The target is a diguanylate cyclase from Gammaproteobacteria.

Target sequence: MGTDTIITLFRYKRWIDIETLQAIKRIDASANAEKRHLTLRLMNHIHVVDMIFRANITGQKHSYTALNTPETPSADELLITMTECTDWYIQHVNSMPPVGLAETIKFQFVDGGSGEMKAIDMLNHVLFHGTYHRGAVGWLLSESSVTPPKDVLTVFLRDHNHK

Starting minibinder: SMTLKEIVRANLEEFLREYEEHLAELERQERETSDKEEKANLRYRIREARNMIAQIREAIETGDVTAGLEILLINPGPGGFE

This is the structural model for those sequences.
């Protein structure tokens, strides 16, 4: 899988994360408070993993102690932070040398342990992990009387993939 | 027929058993290794397993269905990497 394909998939993620967060804002906060809260918990979990992998890919340490945070950001806060993070991934992949995807990246855990993974595997994990959890968010949107966005790659490629 | 609350509790109890078994295995490995880097990795994973066990127990004790669903949806299970 080449860098152009990965960039396209991160552009898809960028678009659908935005569409999903905007749909969450339409959940009635009084009638569906618990479901709305859970959708934000899941989107924040996607973002935490995006940020953990961003740090690991660049050899930076991160301060996350769990796969989610105690605080639950608003949809508007996540629109800002998730978009910034995905834009970073697009720029990072666009700047990669051709052999960079096959490179094994070594990284440090906060407590001094180490891990390693191929860059392509880390990038695919971010893409697939986000897609998996957005499926659960789509179900919660439907259960909250909000039509989920069309979270389908072929819809993105047809209608939203403009050069 | 089980209620959603009862289903979530039953799944959390199974998840707790899996994590307790995982923790015991990590603790055994940590006691048996002399490699400094491997010990540090195991200690990190032990801490993460203990944190997850505490969250699962709290969700069971409070009966918080939303917290229970979050745990079950987010976590890859013992030995998973995120």
């Amino acid at each position: 899988m080449g860098t152009d394909t990965i960039i396209t998939l991160f552009r898809y993620k960028r678009w659908i994360d935005i569409e999903t967060l905007q749909a969450i804002k339409r959940i009635d906060a009084s009638a569906n408070a618990e479901k709305r809260h859970l959708t934000l918990r899941l989107m924040n979990h996607i973002h935490v993993v995006d940020m953990i992998f961003r740090a690991n890919i660049t050899g930076q340490k991160h301060s996350y102690t769990a796969l989610n945070t105690p605080e639950t950001p608003s949809a508007d806060e996540l629109l800002i932070t998730m978009t910034e993070c995905t834009d970073w991934y697009i720029q990072h992949v666009n700047s990669m040398p051709p052999v960079g995807l096959a490179e094994t990246i070594k990284f440090q855990f906060v407590d001094g342990g180490s891990g390693e993974m191929k860059a392509i595997d880390m990038l695919n994990h971010v893409l697939f992990h986000g897609t998996y959890h957005r499926g659960a968010v789509g179900w919660l949107l439907s259960e909250s009387s909000v039509t989920p966005p069309k979270d389908v790659l072929t819809v993105f490629l047809r209608d939203h993939n403009h050069k | 027929s089980m209620t959603l609350k009862e289903i979530v509790r039953a799944n959390l109890e199974e998840f707790l058993r899996e994590y307790e078994e995982h923790l015991a295995e990590l603790e055994r490995q940590e006691r048996e290794t002399s490699d400094k880097e491997e010990k540090a990795n195991l200690r990190y994973r032990i801490r993460e397993a203990r944190n997850m066990i505490a969250q699962i127990r709290e969700a069971i004790e409070t009966g918080d269905v939303t917290a229970g669903l979050e745990i079950l949806l987010i976590n890859p299970g013992p030995g998973g990497f995120e």

All structures and outcomes here are computed rather than measured, with each effect drawn from a comparison of predicted interfaces.

Binder G80 sits in the C-terminal loop and has no lasting contact with the target. Is the predicted effect of G80K on affinity positive, negative, or null? Positive. The lysine finds no regular partner either, so the contacts do not explain the gain. This variant becomes the current lead.

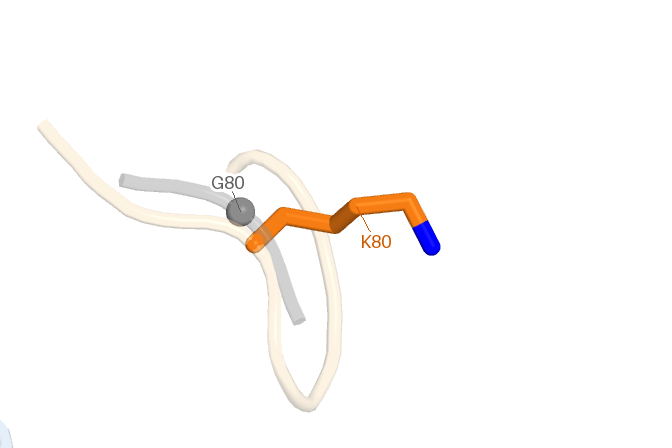
G80K is shown with the old residue gray and the new one orange; target residues, blue in these close-ups, are too distant to appear here. Throughout, dashed lines are the polar contacts of just the one model drawn; a bond that most other predictions lack is treated as absent in the text.

At the loop's end, binder E82 rests against target V49, L67 and H129 and hydrogen-bonds to that histidine. May I ask whether E82N is bad news for predicted binding? No, neither good nor bad. Asparagine keeps only the L67 contact, which suggests that the others are dispensable in this design. The current lead keeps E82.

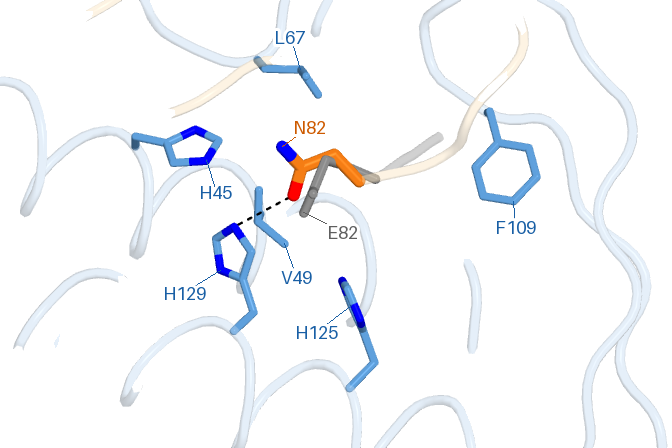
E82N is shown with target H45, V49, L67, F109, H125 and H129.

In helix 2, binder Y44 hydrogen-bonds to the backbone of target V110 and lies against D111 and G112. Relative to the current lead, is Y44Q modelled as a tighter or a looser binder? Neither. Glutamine only grazes target Q108, V110 and G112, so the ring seems to add little at this stage. Y44 stays.

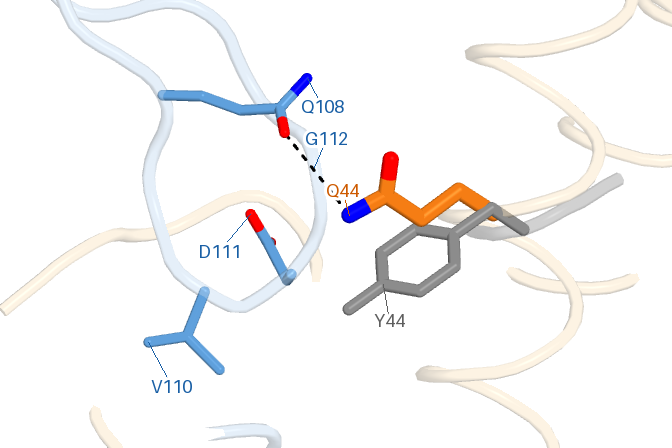
Y44Q is shown with target Q108, V110, D111 and G112.

Return to binder E82, beside target V49, L67 and H129. Is the E82F variant predicted to be the better binder? No, it is predicted comparable and is set aside. Phenylalanine trades those contacts for faint ones with target F53 and F109, another sign that this terminal position tolerates varied chemistry.

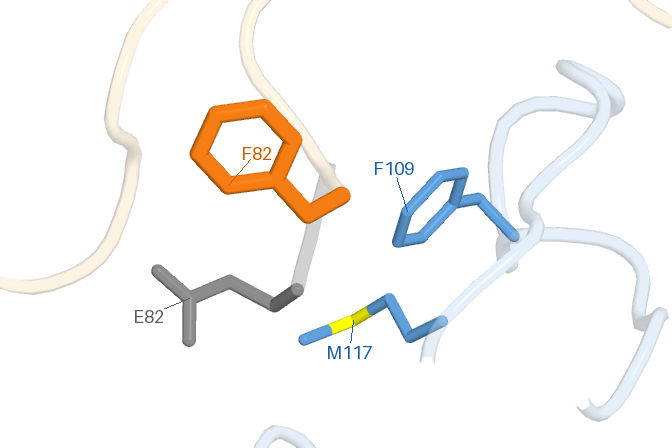
E82F is shown with target F109 and M117, with the old binder laid onto the new pose.

In helix 3, binder E70 lies along target R41, forms a salt bridge with it and hydrogen-bonds to target N68. Which direction does predicted binding move with E70Y? Sharply downward. The variant cannot be placed reliably on the target, so its contacts are unknown. Losing the charge pair while adding a bulky ring is a plausible cause.

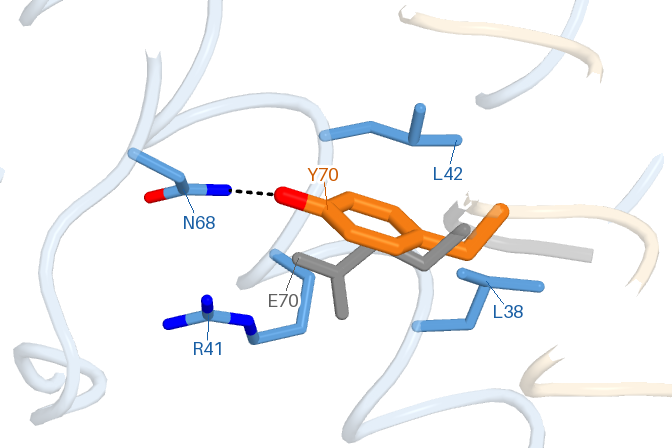
E70Y is shown with target L38, R41, L42 and N68.

On the same helix, binder L73 meets target L42. How does L73N stack up against the current lead on computed binding? Behind it. Asparagine merely brushes target L42 and H133, and is probably too polar to replace the hydrophobic contact between two leucines.

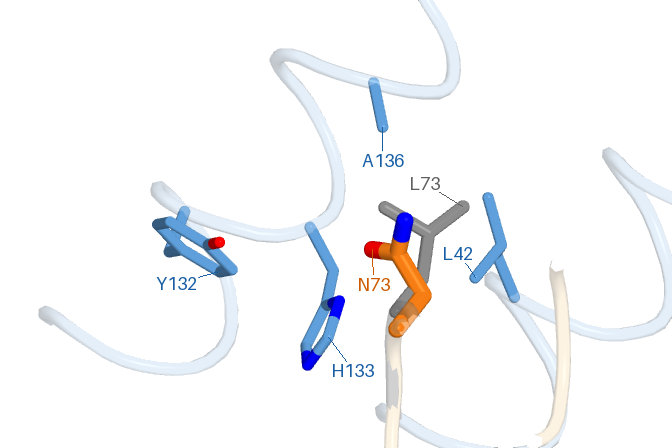
L73N is shown with target L42, Y132, H133 and A136.

Binder R45, in helix 2, leans on target G112. Is the expected effect of R45Y on affinity positive, negative, or null? Negative. Tyrosine hardly reaches target D111, and binder N41 loses its hydrogen bond to the backbone of target G112. The flexible arginine may fit against this strand in a way that a rigid ring cannot.

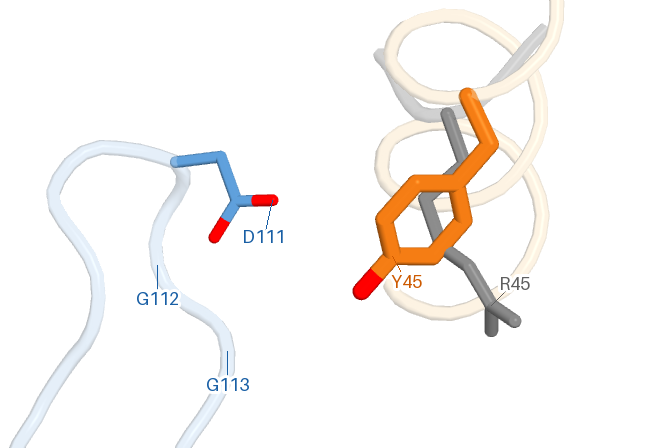
R45Y is shown with target D111, G112 and G113.

Binder I74, in helix 3, presses against target H45. Is I74H bad news for predicted binding? Yes, very bad news. No trustworthy arrangement of the complex emerges, so the reason is uncertain, but a polar ring may fit poorly where a compact hydrophobic side chain sits in the current lead.

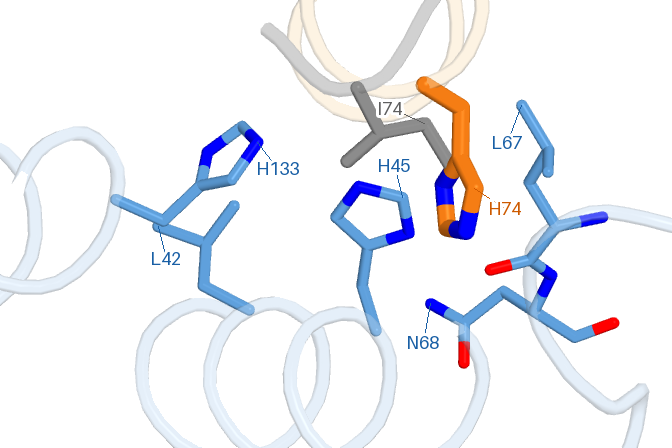
I74H, laid onto the earlier design's pose, is shown with target L42, H45, L67, N68 and H133.

Back in the loop, binder F81 contacts target F109, D111 and G113. Is the F81G variant expected to bind more tightly or more loosely than the current lead? More tightly. The backbone of G81 hydrogen-bonds to target D111, and binder E82 gains a backbone-to-backbone hydrogen bond with target V110. Removing the ring probably gives the main chain the room and flexibility to make these bonds. The current lead is now G80K+F81G.

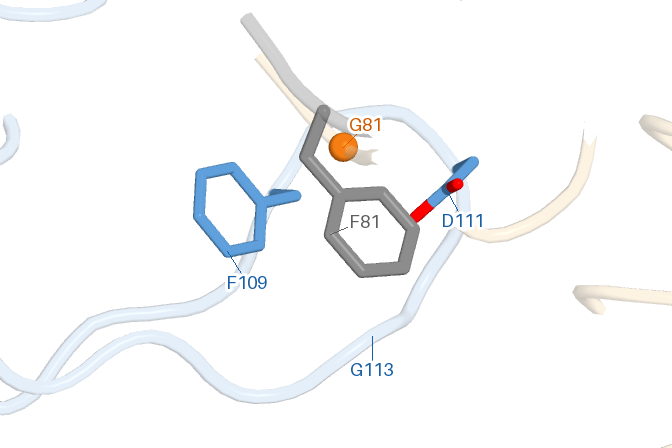
F81G is shown with target F109, D111 and G113.

Binder E70 still pairs with target R41 and hydrogen-bonds to N68. Is E70W predicted to be the better binder here? No, predicted far worse. As with tyrosine, the binder has no dependable placement. Tryptophan cannot form the salt bridge, and its size may add to the cost.

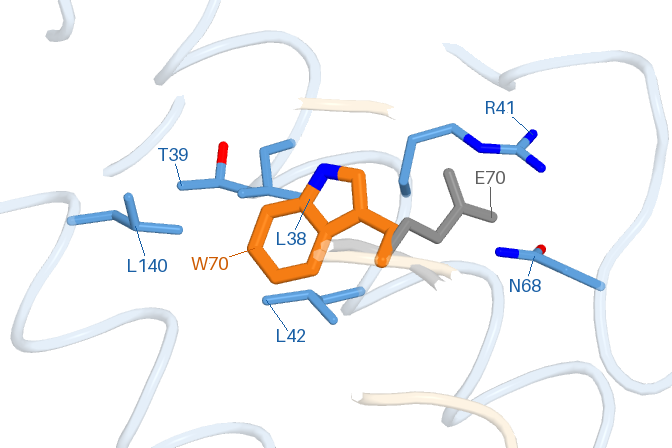
E70W, laid onto the earlier design's pose, is shown with target L38, T39, R41, L42, N68 and L140.

Binder E48, in helix 2, only skims target T65 and V110. Which way does modelled binding move with E48Y? Upward. Tyrosine settles against target T65, V110 and D111, and its broad ring likely covers loop surface that glutamate leaves open. The current lead becomes E48Y+G80K+F81G.

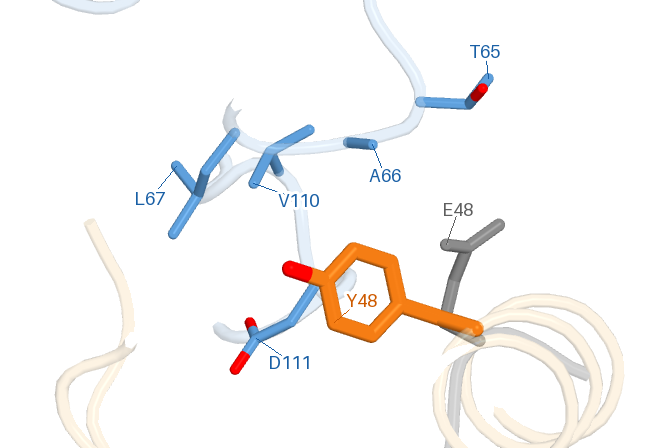
E48Y is shown with target T65, A66, L67, V110 and D111.

The mutation E70Q keeps roughly the shape of the binder residue facing target R41 and N68 but removes its charge. How does it compare with the current lead on predicted binding? Far behind. Glutamine still touches R41 and hydrogen-bonds to it, but the salt bridge and the N68 bond are gone, as is the bond from binder G81 to target D111. Such a large loss from so small a change points to the carboxylate itself.

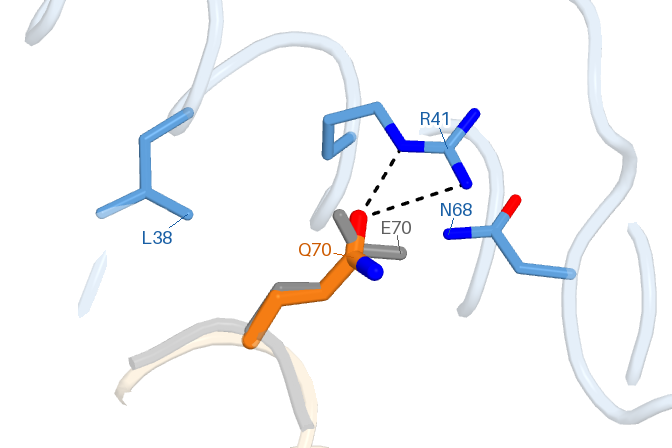
E70Q is shown with target L38, R41 and N68.

E70L replaces the same partner of target R41 and N68 with a hydrophobic side chain. Is its computed effect on affinity positive, negative, or null? Negative. Leucine nestles against target L38, R41 and L42, and binder L73 picks up target Y132. However, the glutamate's polar bonds vanish, binder L69 leaves target L38, and binder G81 loses its bond to target D111. The new packing may partly offset the missing charge, since the drop is smaller than with glutamine or the aromatics.

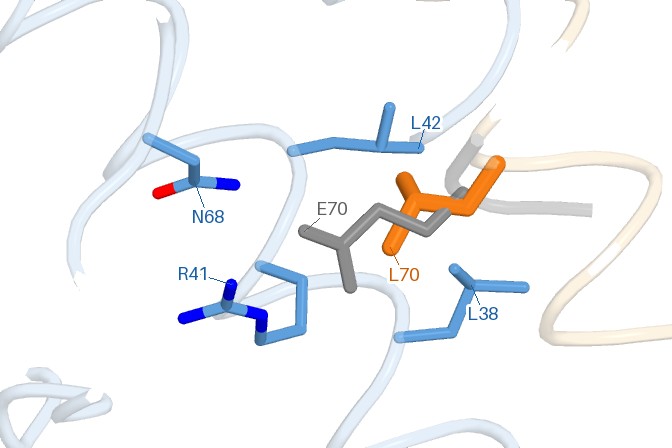
E70L is shown with target L38, R41, L42 and N68.

In the current lead, binder I74 touches both target H45 and L67. Might I74Y be bad news for modelled binding? Yes, by a wide margin. Tyrosine contacts target H45 and N68 and hydrogen-bonds to N68 and the R41 backbone. Meanwhile, binder E70 loses its bond to target N68, binder L73 leaves target L42, and binder G81 loses its bond to target D111. The larger ring seems to make its contacts at the expense of the surrounding interface.

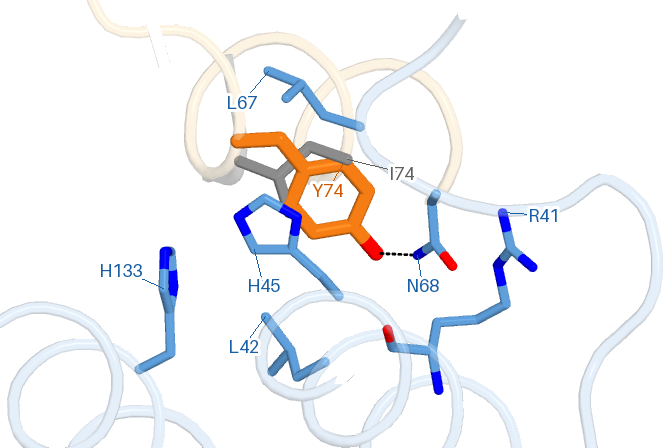
I74Y is shown with target R41, L42, H45, L67, N68 and H133.

Binder R9, in helix 1, makes no consistent contact with the target. Is R9K predicted to be tighter or looser than the current lead? Neither, and R9 stays. Lysine keeps the charge and likewise has no target partner. The backbone bond between binder E82 and target V110 disappears, apparently at little cost.

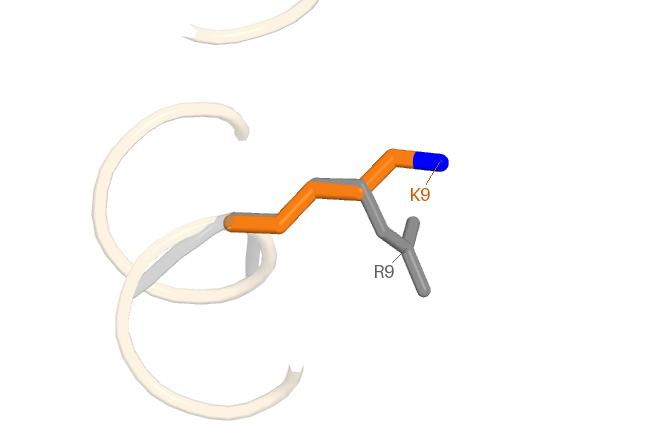
R9K is shown with no target residue near enough to draw.

I74L swaps the binder isoleucine beside target H45 and L67 for its isomer. Is this variant predicted to be the better binder? No, predicted worse. Leucine keeps target H45 but meets N68 in place of L67, and the backbone bonds from binder G81 and E82 to target D111 and V110 are lost. Taken with histidine and tyrosine, this suggests that the site prefers isoleucine's particular shape as well as its hydrophobicity.

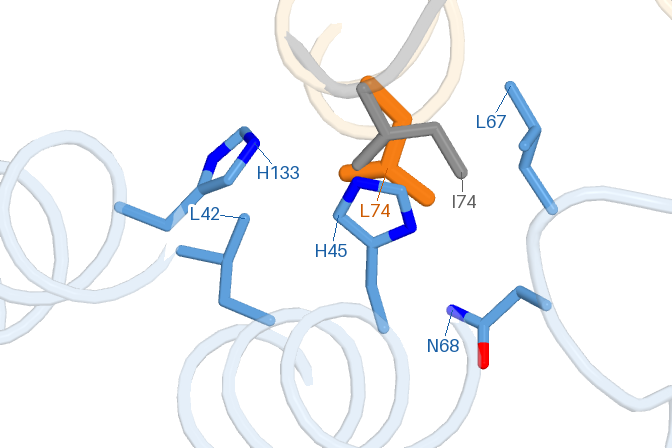
I74L is shown with target L42, H45, L67, N68 and H133.

Binder N51, in helix 2, has no stable partner on the target. Which direction does expected binding move with N51A? Nowhere; it stays flat. Alanine does not engage the target either, which probably explains the indifference, and the mutation is not kept.

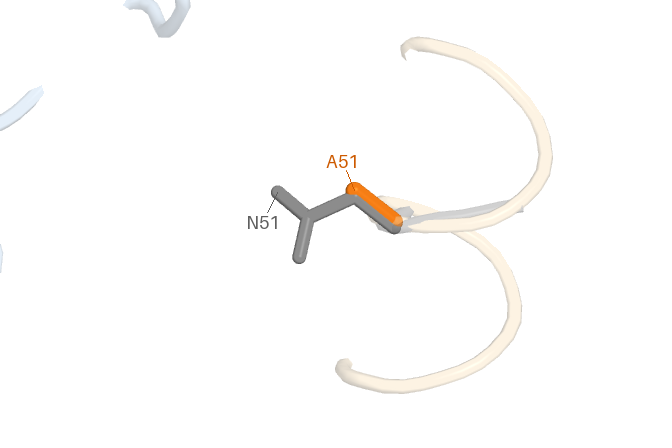
N51A is shown with no target residue close enough to appear.

The best design overall is E48Y+G80K+F81G, which has a confidently modelled interface and is predicted to bind far better than the start.

Final sequence: SMTLKEIVRANLEEFLREYEEHLAELERQERETSDKEEKANLRYRIRYARNMIAQIREAIETGDVTAGLEILLINPGPGKGE

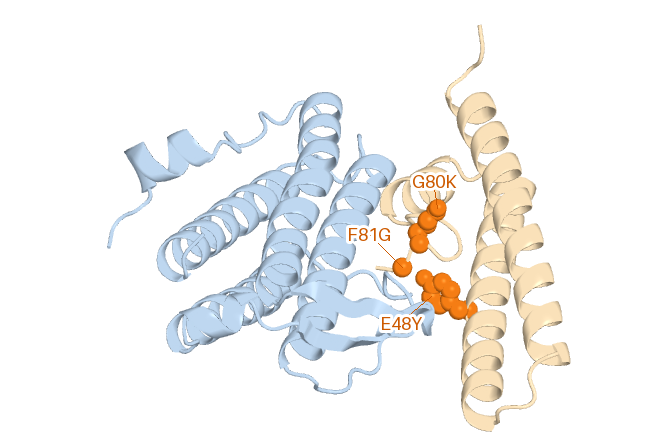
The final complex shows the target in pale blue and the binder in pale orange, with side chains that differ from the start as orange spheres.

Against this target, the predictions favor a helix 3 that offers glutamate at binder position 70 to target R41 and N68, leucine at 73 to target L42, and isoleucine at 74 to target H45 and L67. On helix 2, they favor tyrosine at 48 against target T65, V110 and D111, and arginine over tyrosine at 45 beside target G112. In the binder's loop, they prefer glycine at 81, whose backbone bonds to target D111, and lysine at 80, for reasons the contacts do not reveal. Binder positions 9, 44, 51 and 82 tolerate the replacements tried.

The predictions weigh most heavily against removing the charge at binder position 70 and against placing rings at 70 or 74. They also disfavor a small polar residue at 73, and even the modest change of branching from isoleucine to leucine at 74.